# Shaping an antibody against a STAS domain

The binder covers a surface near the C-terminal end of its target, a STAS domain-containing protein from Streptomycetaceae. This surface takes in a helical stretch rich in basic residues, neighboring strands and a proline-rich tail. The binder is an antibody Fv, numbered sequentially along each chain rather than by an antibody scheme. Nothing here comes from an experiment: a model predicts every structure and every effect on binding.

Target sequence: MTAPAPVTGGLIHSVTRDPQARTTVVRLHGELDVLTASELIPSLLGLAGEGDHELVLDLSAVGFCDSSGANAFLQVNRRLAAGTRLLLRGVSRQPAKVLRLLGLHRTVPCEFAPPARP

Starting design: VH: EVQLVESGGGLVQPGGSLRLSCAASGYDIDDYSMNWVRQAPGKGLEWVGDIEHEDGTTNYNQNFKDRFTISRDKSKNTAYLQMNSLRAEDTAVYYCARVDDYESTSYFEFYWGQGTLVTVSS VL: DIQMTQSPSSLSASVGDRVTITCRASESLRFETKSRLNWFQQKPGKAPKLLIYSASTLQSGVPSRFSGSGSGTDFTLTISSLQPEDFATYYCHQSLWWPRAFGQGTKVEIK

Modelled complex:
Amino acid sequence: MTAPAPVTGGLIHSVTRDPQARTTVVRLHGELDVLTASELIPSLLGLAGEGDHELVLDLSAVGFCDSSGANAFLQVNRRLAAGTRLLLRGVSRQPAKVLRLLGLHRTVPCEFAPPARP
Amino acid sequence: EVQLVESGGGLVQPGGSLRLSCAASGYDIDDYSMNWVRQAPGKGLEWVGDIEHEDGTTNYNQNFKDRFTISRDKSKNTAYLQMNSLRAEDTAVYYCARVDDYESTSYFEFYWGQGTLVTVSS
Amino acid sequence: DIQMTQSPSSLSASVGDRVTITCRASESLRFETKSRLNWFQQKPGKAPKLLIYSASTLQSGVPSRFSGSGSGTDFTLTISSLQPEDFATYYCHQSLWWPRAFGQGTKVEIK
């Protein structure tokens, strides 16, 4: 059994702010599906609304993403304030496949995880 | 040592087809992205497309997506560029290149083949 | 799709000259603290050679007379003192967006 989710949503593991770089990094943990994606959108929009240049989503601990998860990122990207960009980093193999199939990598900057072995 | 050797270039008539090969040695071709880049005589470099290391997802320059297909064969450690409905403007040297893009370690590298010439002429 | 525009298209220079080549991207190439902009050198009949990646990071084995600068959409390649082996064509390349793209190239010729 998994631990209980935090009050603001089980998917968000941590939030780190750098006011000088005007960047917010949100580390996500778990699975992106229709249930978690619907809760994620308002949370991310709320986190990014304070004059940031970048909202960075760290997906390194996300092992699963379906089309609902990918569409949530598109919606966040469309709704972010002018001058704030959504960036995805640490996108692992299965989520990367879904994001590429939906063409998200052509509208949202993404860094995909490297091969497991150098 | 990483080595890439292109082959399969040559003379072909307009409307014809040709398959280029990029034989890789020194590494497993499924572990790294493979790119195809072409250069028409006296012209600049043009990105054709790539095949990703993970699930083999392909991406194409829009100018080529309906005529060119990128694939690979792990058992032969070889990537392919299938070119159909060839036109005179497809005359170029075609390069394959392995691209190492490791943003988290600030590491970036290209390993190029020597290129293979495709001439489309009647 | 991202447009990459180099300037100038060609230039003539003498050994020892300082050479500056610019590259402009139609969209920002920035990802966090770095920009995904790369510079290649190509000599006739040869495959391209990577000089600089992440806008300003010099590739191993590349002479220190080469340097890159810029961020976001505007980038510069500088050769501080041109050498005979530097007469070549130079390309900028972006590795953030799909499809990938090269600039049209800048030919550096002997004056």

At the outset, heavy-chain CDR-H2 faces target R93, K97, R100 and H105, and CDR-H3 rests on target P114 and P115. Light-chain CDR-L1 lies over the strands and target E111, while CDR-L3 covers the segment around target P109. Each round alters the working design, the best so far, and is judged against it.

## Round 1: heavy-chain E103Y

Heavy-chain E103Y is predicted to be neutral and is not kept. This CDR-H3 residue only grazes target E111, whether as glutamate or tyrosine, so its charge probably matters little.

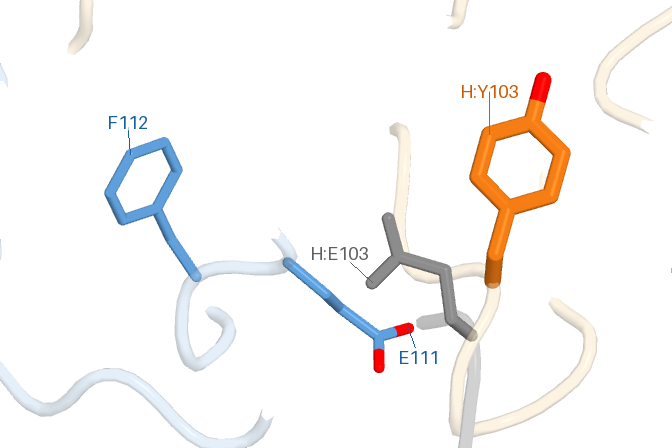
Heavy-chain E103Y near target E111 and F112, with the old side chain gray, the new one orange and target residues blue. Here and below, any dashes link polar atoms that lie close in one sampled model; the text counts only contacts that most of the models share.

## Round 2: light-chain W98Y

Light-chain W98Y, in CDR-L3, outperforms the starting design in silico and is carried forward. Tryptophan packs against target H105 and F112, whereas tyrosine lies against H105 and R106. Light-chain W97 also reaches target R85, and light-chain F31 leaves target C110. The smaller aromatic ring may fit more comfortably beside the histidine.

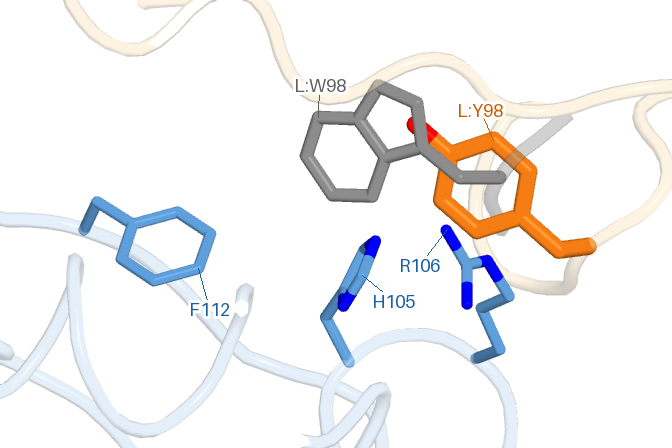
Light-chain W98Y with target H105, R106 and F112.

## Round 3: light-chain R30H

Light-chain R30H is predicted to impair binding severely and is dropped. This CDR-L1 position keeps its backbone hydrogen bond to target R85, and histidine adds a hydrogen bond to target E54, but light-chain F31 comes away from target R89. Losing a positive charge near the target's E54 may contribute, though these small contact changes hardly explain so large a fall.

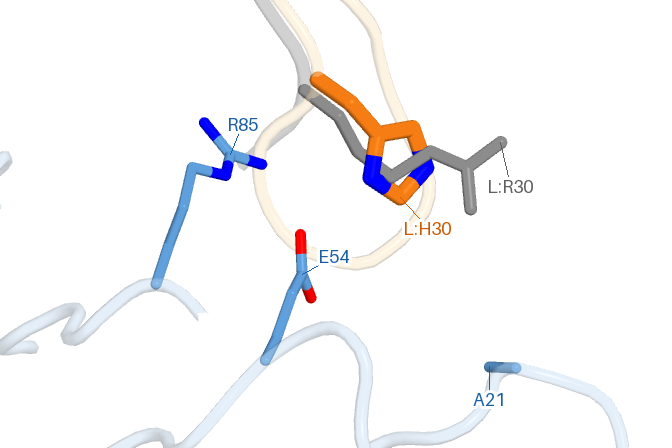
Light-chain R30H with target A21, E54 and R85.

## Round 4: heavy-chain D55W

Heavy-chain D55W is about level with the working design by the score, so aspartate stays. Aspartate forms a salt bridge with target R100; tryptophan instead leans on target R93 and K97, and heavy-chain T57 loses touch with R100. Packing along these long basic side chains may offset the lost ion pair.

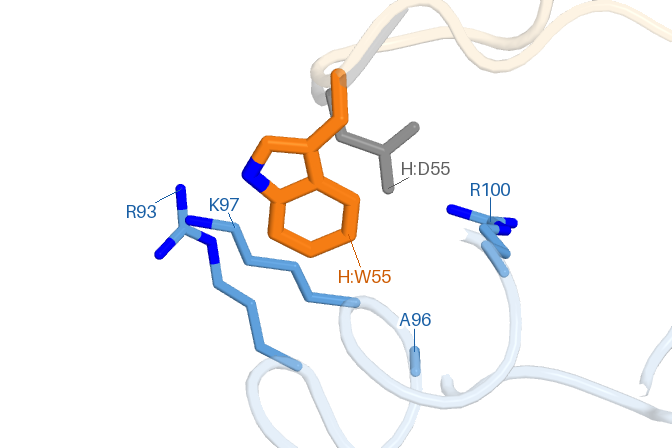
Heavy-chain D55W with target R93, A96, K97 and R100.

## Round 5: light-chain R30S, E32D and Y98S

With light-chain R30S, E32D and Y98S, the antibody is expected to be a far weaker binder, and the swaps are discarded. The model cannot place it reliably, so the new contacts are unknown. In the working design, light-chain E32 packs on target V56 and forms a salt bridge with target R89, which a shorter aspartate might struggle to reach. The serines remove a charge and an aromatic ring, so no single swap can be blamed.

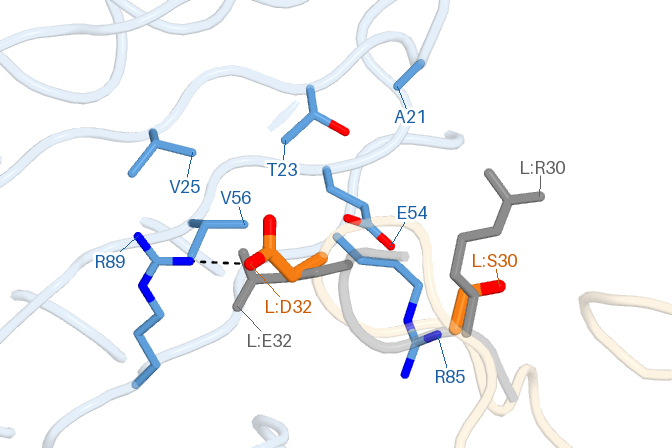
Light-chain E32D and R30S with target residues including E54, V56, R85 and R89.

## Round 6: heavy-chain T58I, light-chain L96Y and Y98H

Heavy-chain T58I with light-chain L96Y and Y98H underperforms badly in silico and is set aside. No trustworthy binding arrangement emerges. Beforehand, the heavy-chain T58 backbone hydrogen-bonds to target R106, light-chain L96 sits on target P109, and light-chain Y98 covers target H105 and R106. All three swaps therefore disturb one short target segment, and their effects cannot be separated.

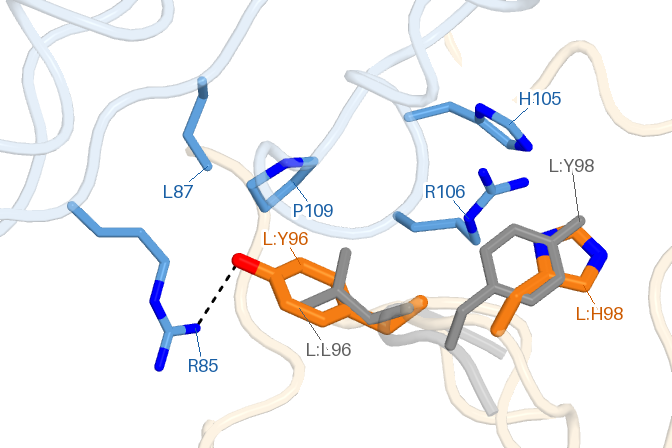
Light-chain L96Y and Y98H with target residues including H105, R106 and P109.

## Round 7: heavy-chain E103D, light-chain R36K and Y98D

Together, heavy-chain E103D and light-chain R36K and Y98D are predicted to be strongly deleterious and are not adopted. The complex is too uncertain to read. Two swaps conserve charge: one at peripheral heavy-chain 103, the other at light-chain 36, where arginine pairs with target E111. Replacing the ring at light-chain 98 with a small acid is the most drastic change, but it is not tested alone.

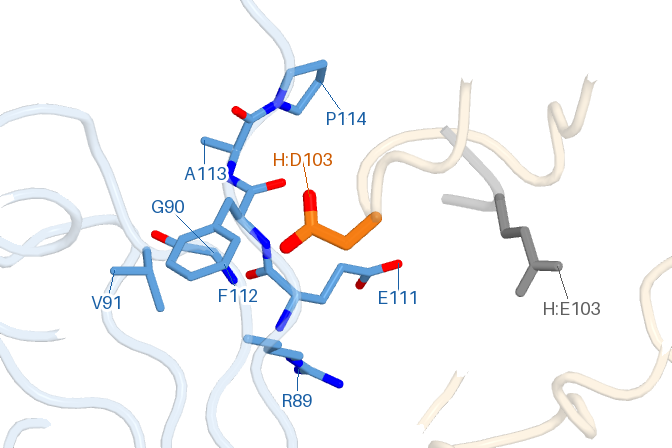
Heavy-chain E103D, with the variant laid onto the earlier design's pose, near target E111, F112, A113 and P114.

## Round 8: heavy-chain E54G and E103Y, light-chain E32G

Heavy-chain E54G and E103Y plus light-chain E32G are far inferior by the score, leaving the working design unchanged. The model finds no convincing placement. Since E103Y is neutral alone, suspicion falls on the glycines. They remove the salt bridges from heavy-chain E54 to target R93 and from light-chain E32 to target R89, and may also loosen both loops.

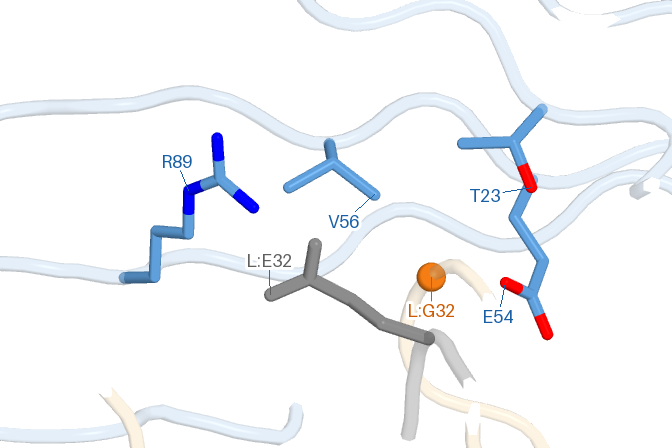
Light-chain E32G with target T23, E54, V56 and R89.

## Round 9: heavy-chain E52Y

Heavy-chain E52Y, in CDR-H2, is predicted to impair binding and is rejected. Glutamate forms a salt bridge with target R100, while tyrosine packs on R100 and F112 without one. Neighboring residues adjust: heavy-chain D55 meets target K97, heavy-chain T57 hydrogen-bonds to R100 and touches L101, and heavy-chain T58 loses its backbone bond to R106. This mixture of gains and losses offers no clear cause.

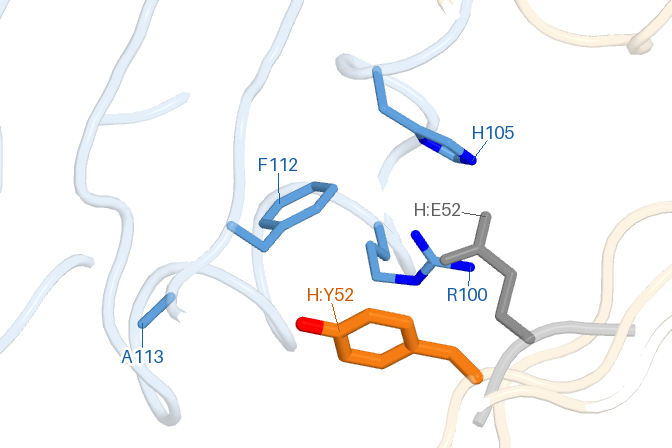
Heavy-chain E52Y with target R100, H105, F112 and A113.

## Round 10: heavy-chain E103R

Heavy-chain E103R makes no appreciable difference in silico and is not retained. Arginine, like glutamate, only brushes target E111, although heavy-chain H53 gains a backbone hydrogen bond to target R100. Even reversing the charge achieves little, presumably because the position is so marginal.

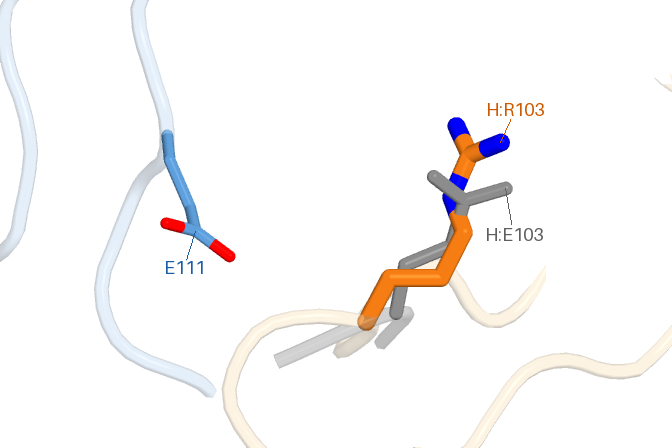
Heavy-chain E103R beside target E111.

## Round 11: heavy-chain N59K

Heavy-chain N59K is expected to give a much weaker binder, so asparagine remains. In CDR-H2, asparagine hydrogen-bonds to target H105 and R106; with lysine, no dependable complex is predicted. A long, positive side chain probably suits this already basic spot poorly.

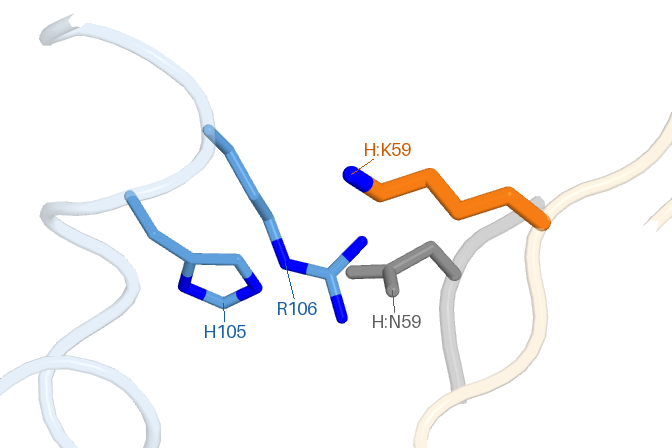
Heavy-chain N59K with target H105 and R106.

## Round 12: heavy-chain Y32L, light-chain R30K and Y98E

Heavy-chain Y32L with light-chain R30K and Y98E is predicted to be highly deleterious and goes no further. In CDR-H1, leucine gives up tyrosine's hydrogen bond to target R117, while light-chain K30 retains the backbone bond to target R85. Light-chain E98 hydrogen-bonds to target H105 and forms a salt bridge with target R100. Meanwhile, heavy-chain D55, T58 and N59 lose their bonds to target R100, R106 and H105, respectively. The new glutamate may compete with CDR-H2 for partners, though the other swaps could also be responsible.

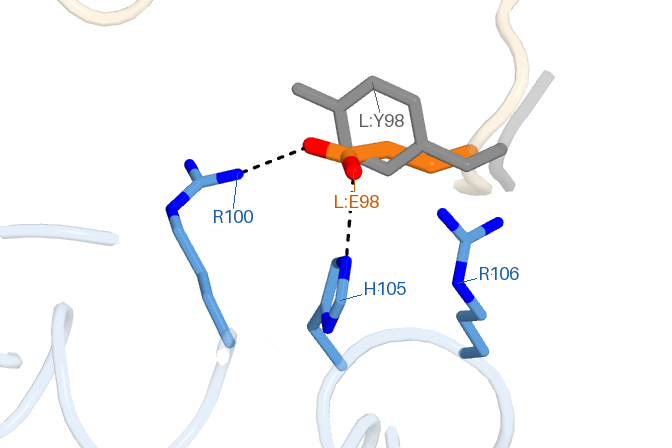
Light-chain Y98E, with the old binder laid onto the new pose, beside target R100, H105 and R106.

## Round 13: light-chain W97L

Light-chain W97L is predicted to improve binding and joins the working design. Tryptophan touches target R85 and P109, whereas leucine nestles along T107, V108 and P109. Light-chain Y98 gains a backbone-to-backbone hydrogen bond with target H105, light-chain S28 a backbone bond to R85, and light-chain F31 contact with C110. The smaller side chain seems to let CDR-L3 settle closer, outweighing the lost heavy-chain hydrogen bonds to target R106 and the lost packing of light-chain E32 on R89.

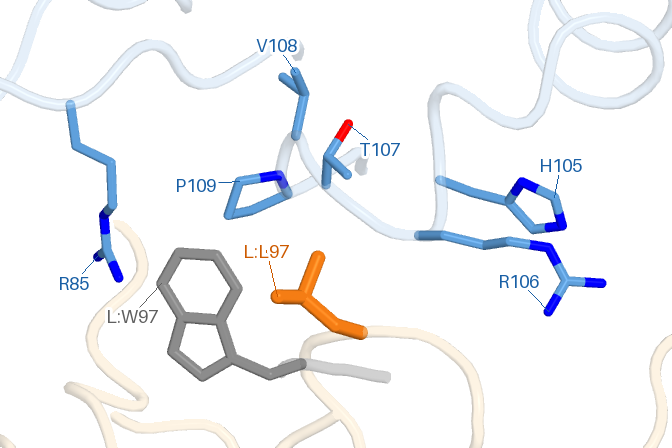
Light-chain W97L with target residues including R85, T107, V108 and P109.

## Round 14: heavy-chain E52F

Heavy-chain E52F is superior by the score and is kept. Phenylalanine exchanges the salt bridge with target R100 for packing against R100 and H105, and light-chain E32 again packs on target R89. An aromatic face can lie favorably against arginine, so the salt bridge appears dispensable. Tyrosine's poorer showing here may reflect an awkwardly placed hydroxyl, but that round also predates light-chain W97L.

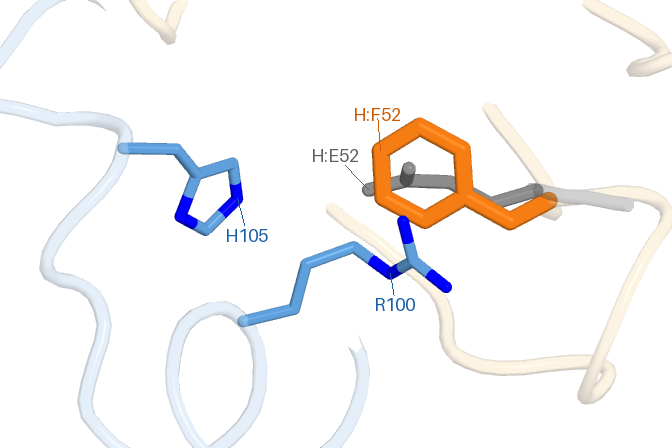
Heavy-chain E52F with target R100 and H105.

## Round 15: heavy-chain H53Y and Y102W, light-chain R36K

Heavy-chain H53Y and Y102W with light-chain R36K outperform the working design in silico, and all are adopted. Where histidine only skims target P115, heavy-chain Y53 packs on it and hydrogen-bonds to the backbone of target A113. Heavy-chain W102 keeps the contact with target P114 and P115, offering the prolines a broader ring. Light-chain K36 preserves the salt bridge to target E111 and adds packing, while light-chain K34 also pairs with E111. Each change is plausible, but the credit belongs to the set.

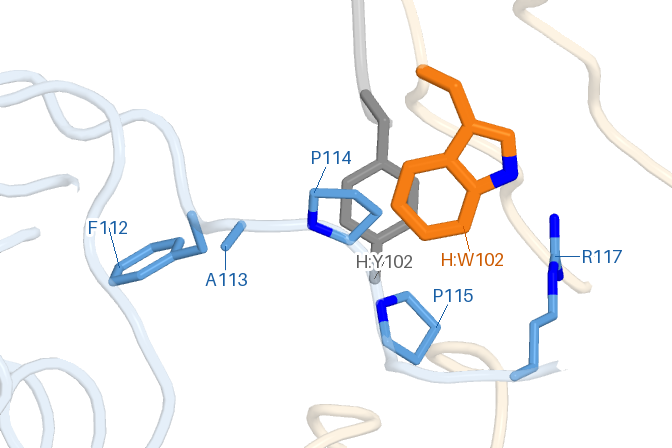
Heavy-chain Y102W with target residues including A113, P114 and P115.

## The resulting design

The best design carries heavy-chain E52F, H53Y and Y102W and light-chain R36K, W97L and W98Y. It is expected to be a far stronger binder than the starting antibody, and its interface is modelled with confidence.

Final design: VH: EVQLVESGGGLVQPGGSLRLSCAASGYDIDDYSMNWVRQAPGKGLEWVGDIFYEDGTTNYNQNFKDRFTISRDKSKNTAYLQMNSLRAEDTAVYYCARVDDWESTSYFEFYWGQGTLVTVSS VL: DIQMTQSPSSLSASVGDRVTITCRASESLRFETKSKLNWFQQKPGKAPKLLIYSASTLQSGVPSRFSGSGSGTDFTLTISSLQPEDFATYYCHQSLLYPRAFGQGTKVEIK

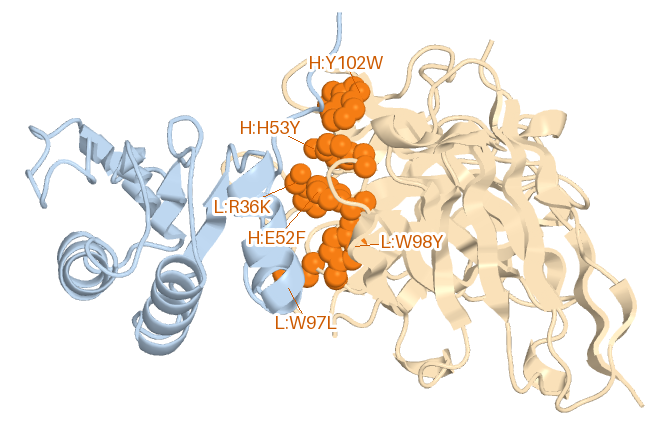
The whole final complex, with the target pale blue, the binder pale orange and side chains that differ from the start as orange spheres.

## What this target wants

The predictions favor moderately sized side chains along target H105 to P109: leucine at light-chain 97 and tyrosine at light-chain 98, rather than tryptophans, with a small, neutral asparagine at heavy-chain 59. They also favor phenylalanine at heavy-chain 52, against target R100. Aromatic rings at heavy-chain 53 and 102 suit the proline-rich tail, although that evidence comes from a combined change.

The best model keeps light-chain F31 spread across the strands and adjoining loop, and it retains complementary charges: heavy-chain E54 opposite target R93, light-chain E32 opposite target R89, and light-chain K34 and K36 opposite target E111. Arginine remains the choice at light-chain 30, while heavy-chain 55 and 103 tolerate the alternatives tried.

The predictions argue against lysine at heavy-chain 59, histidine at light-chain 30 and tyrosine at heavy-chain 52. With less certainty, because these swaps come only in combinations, they also discourage shortening the glutamates that pair with target R89 and R93, or replacing light-chain Y98 with a smaller polar or acidic residue.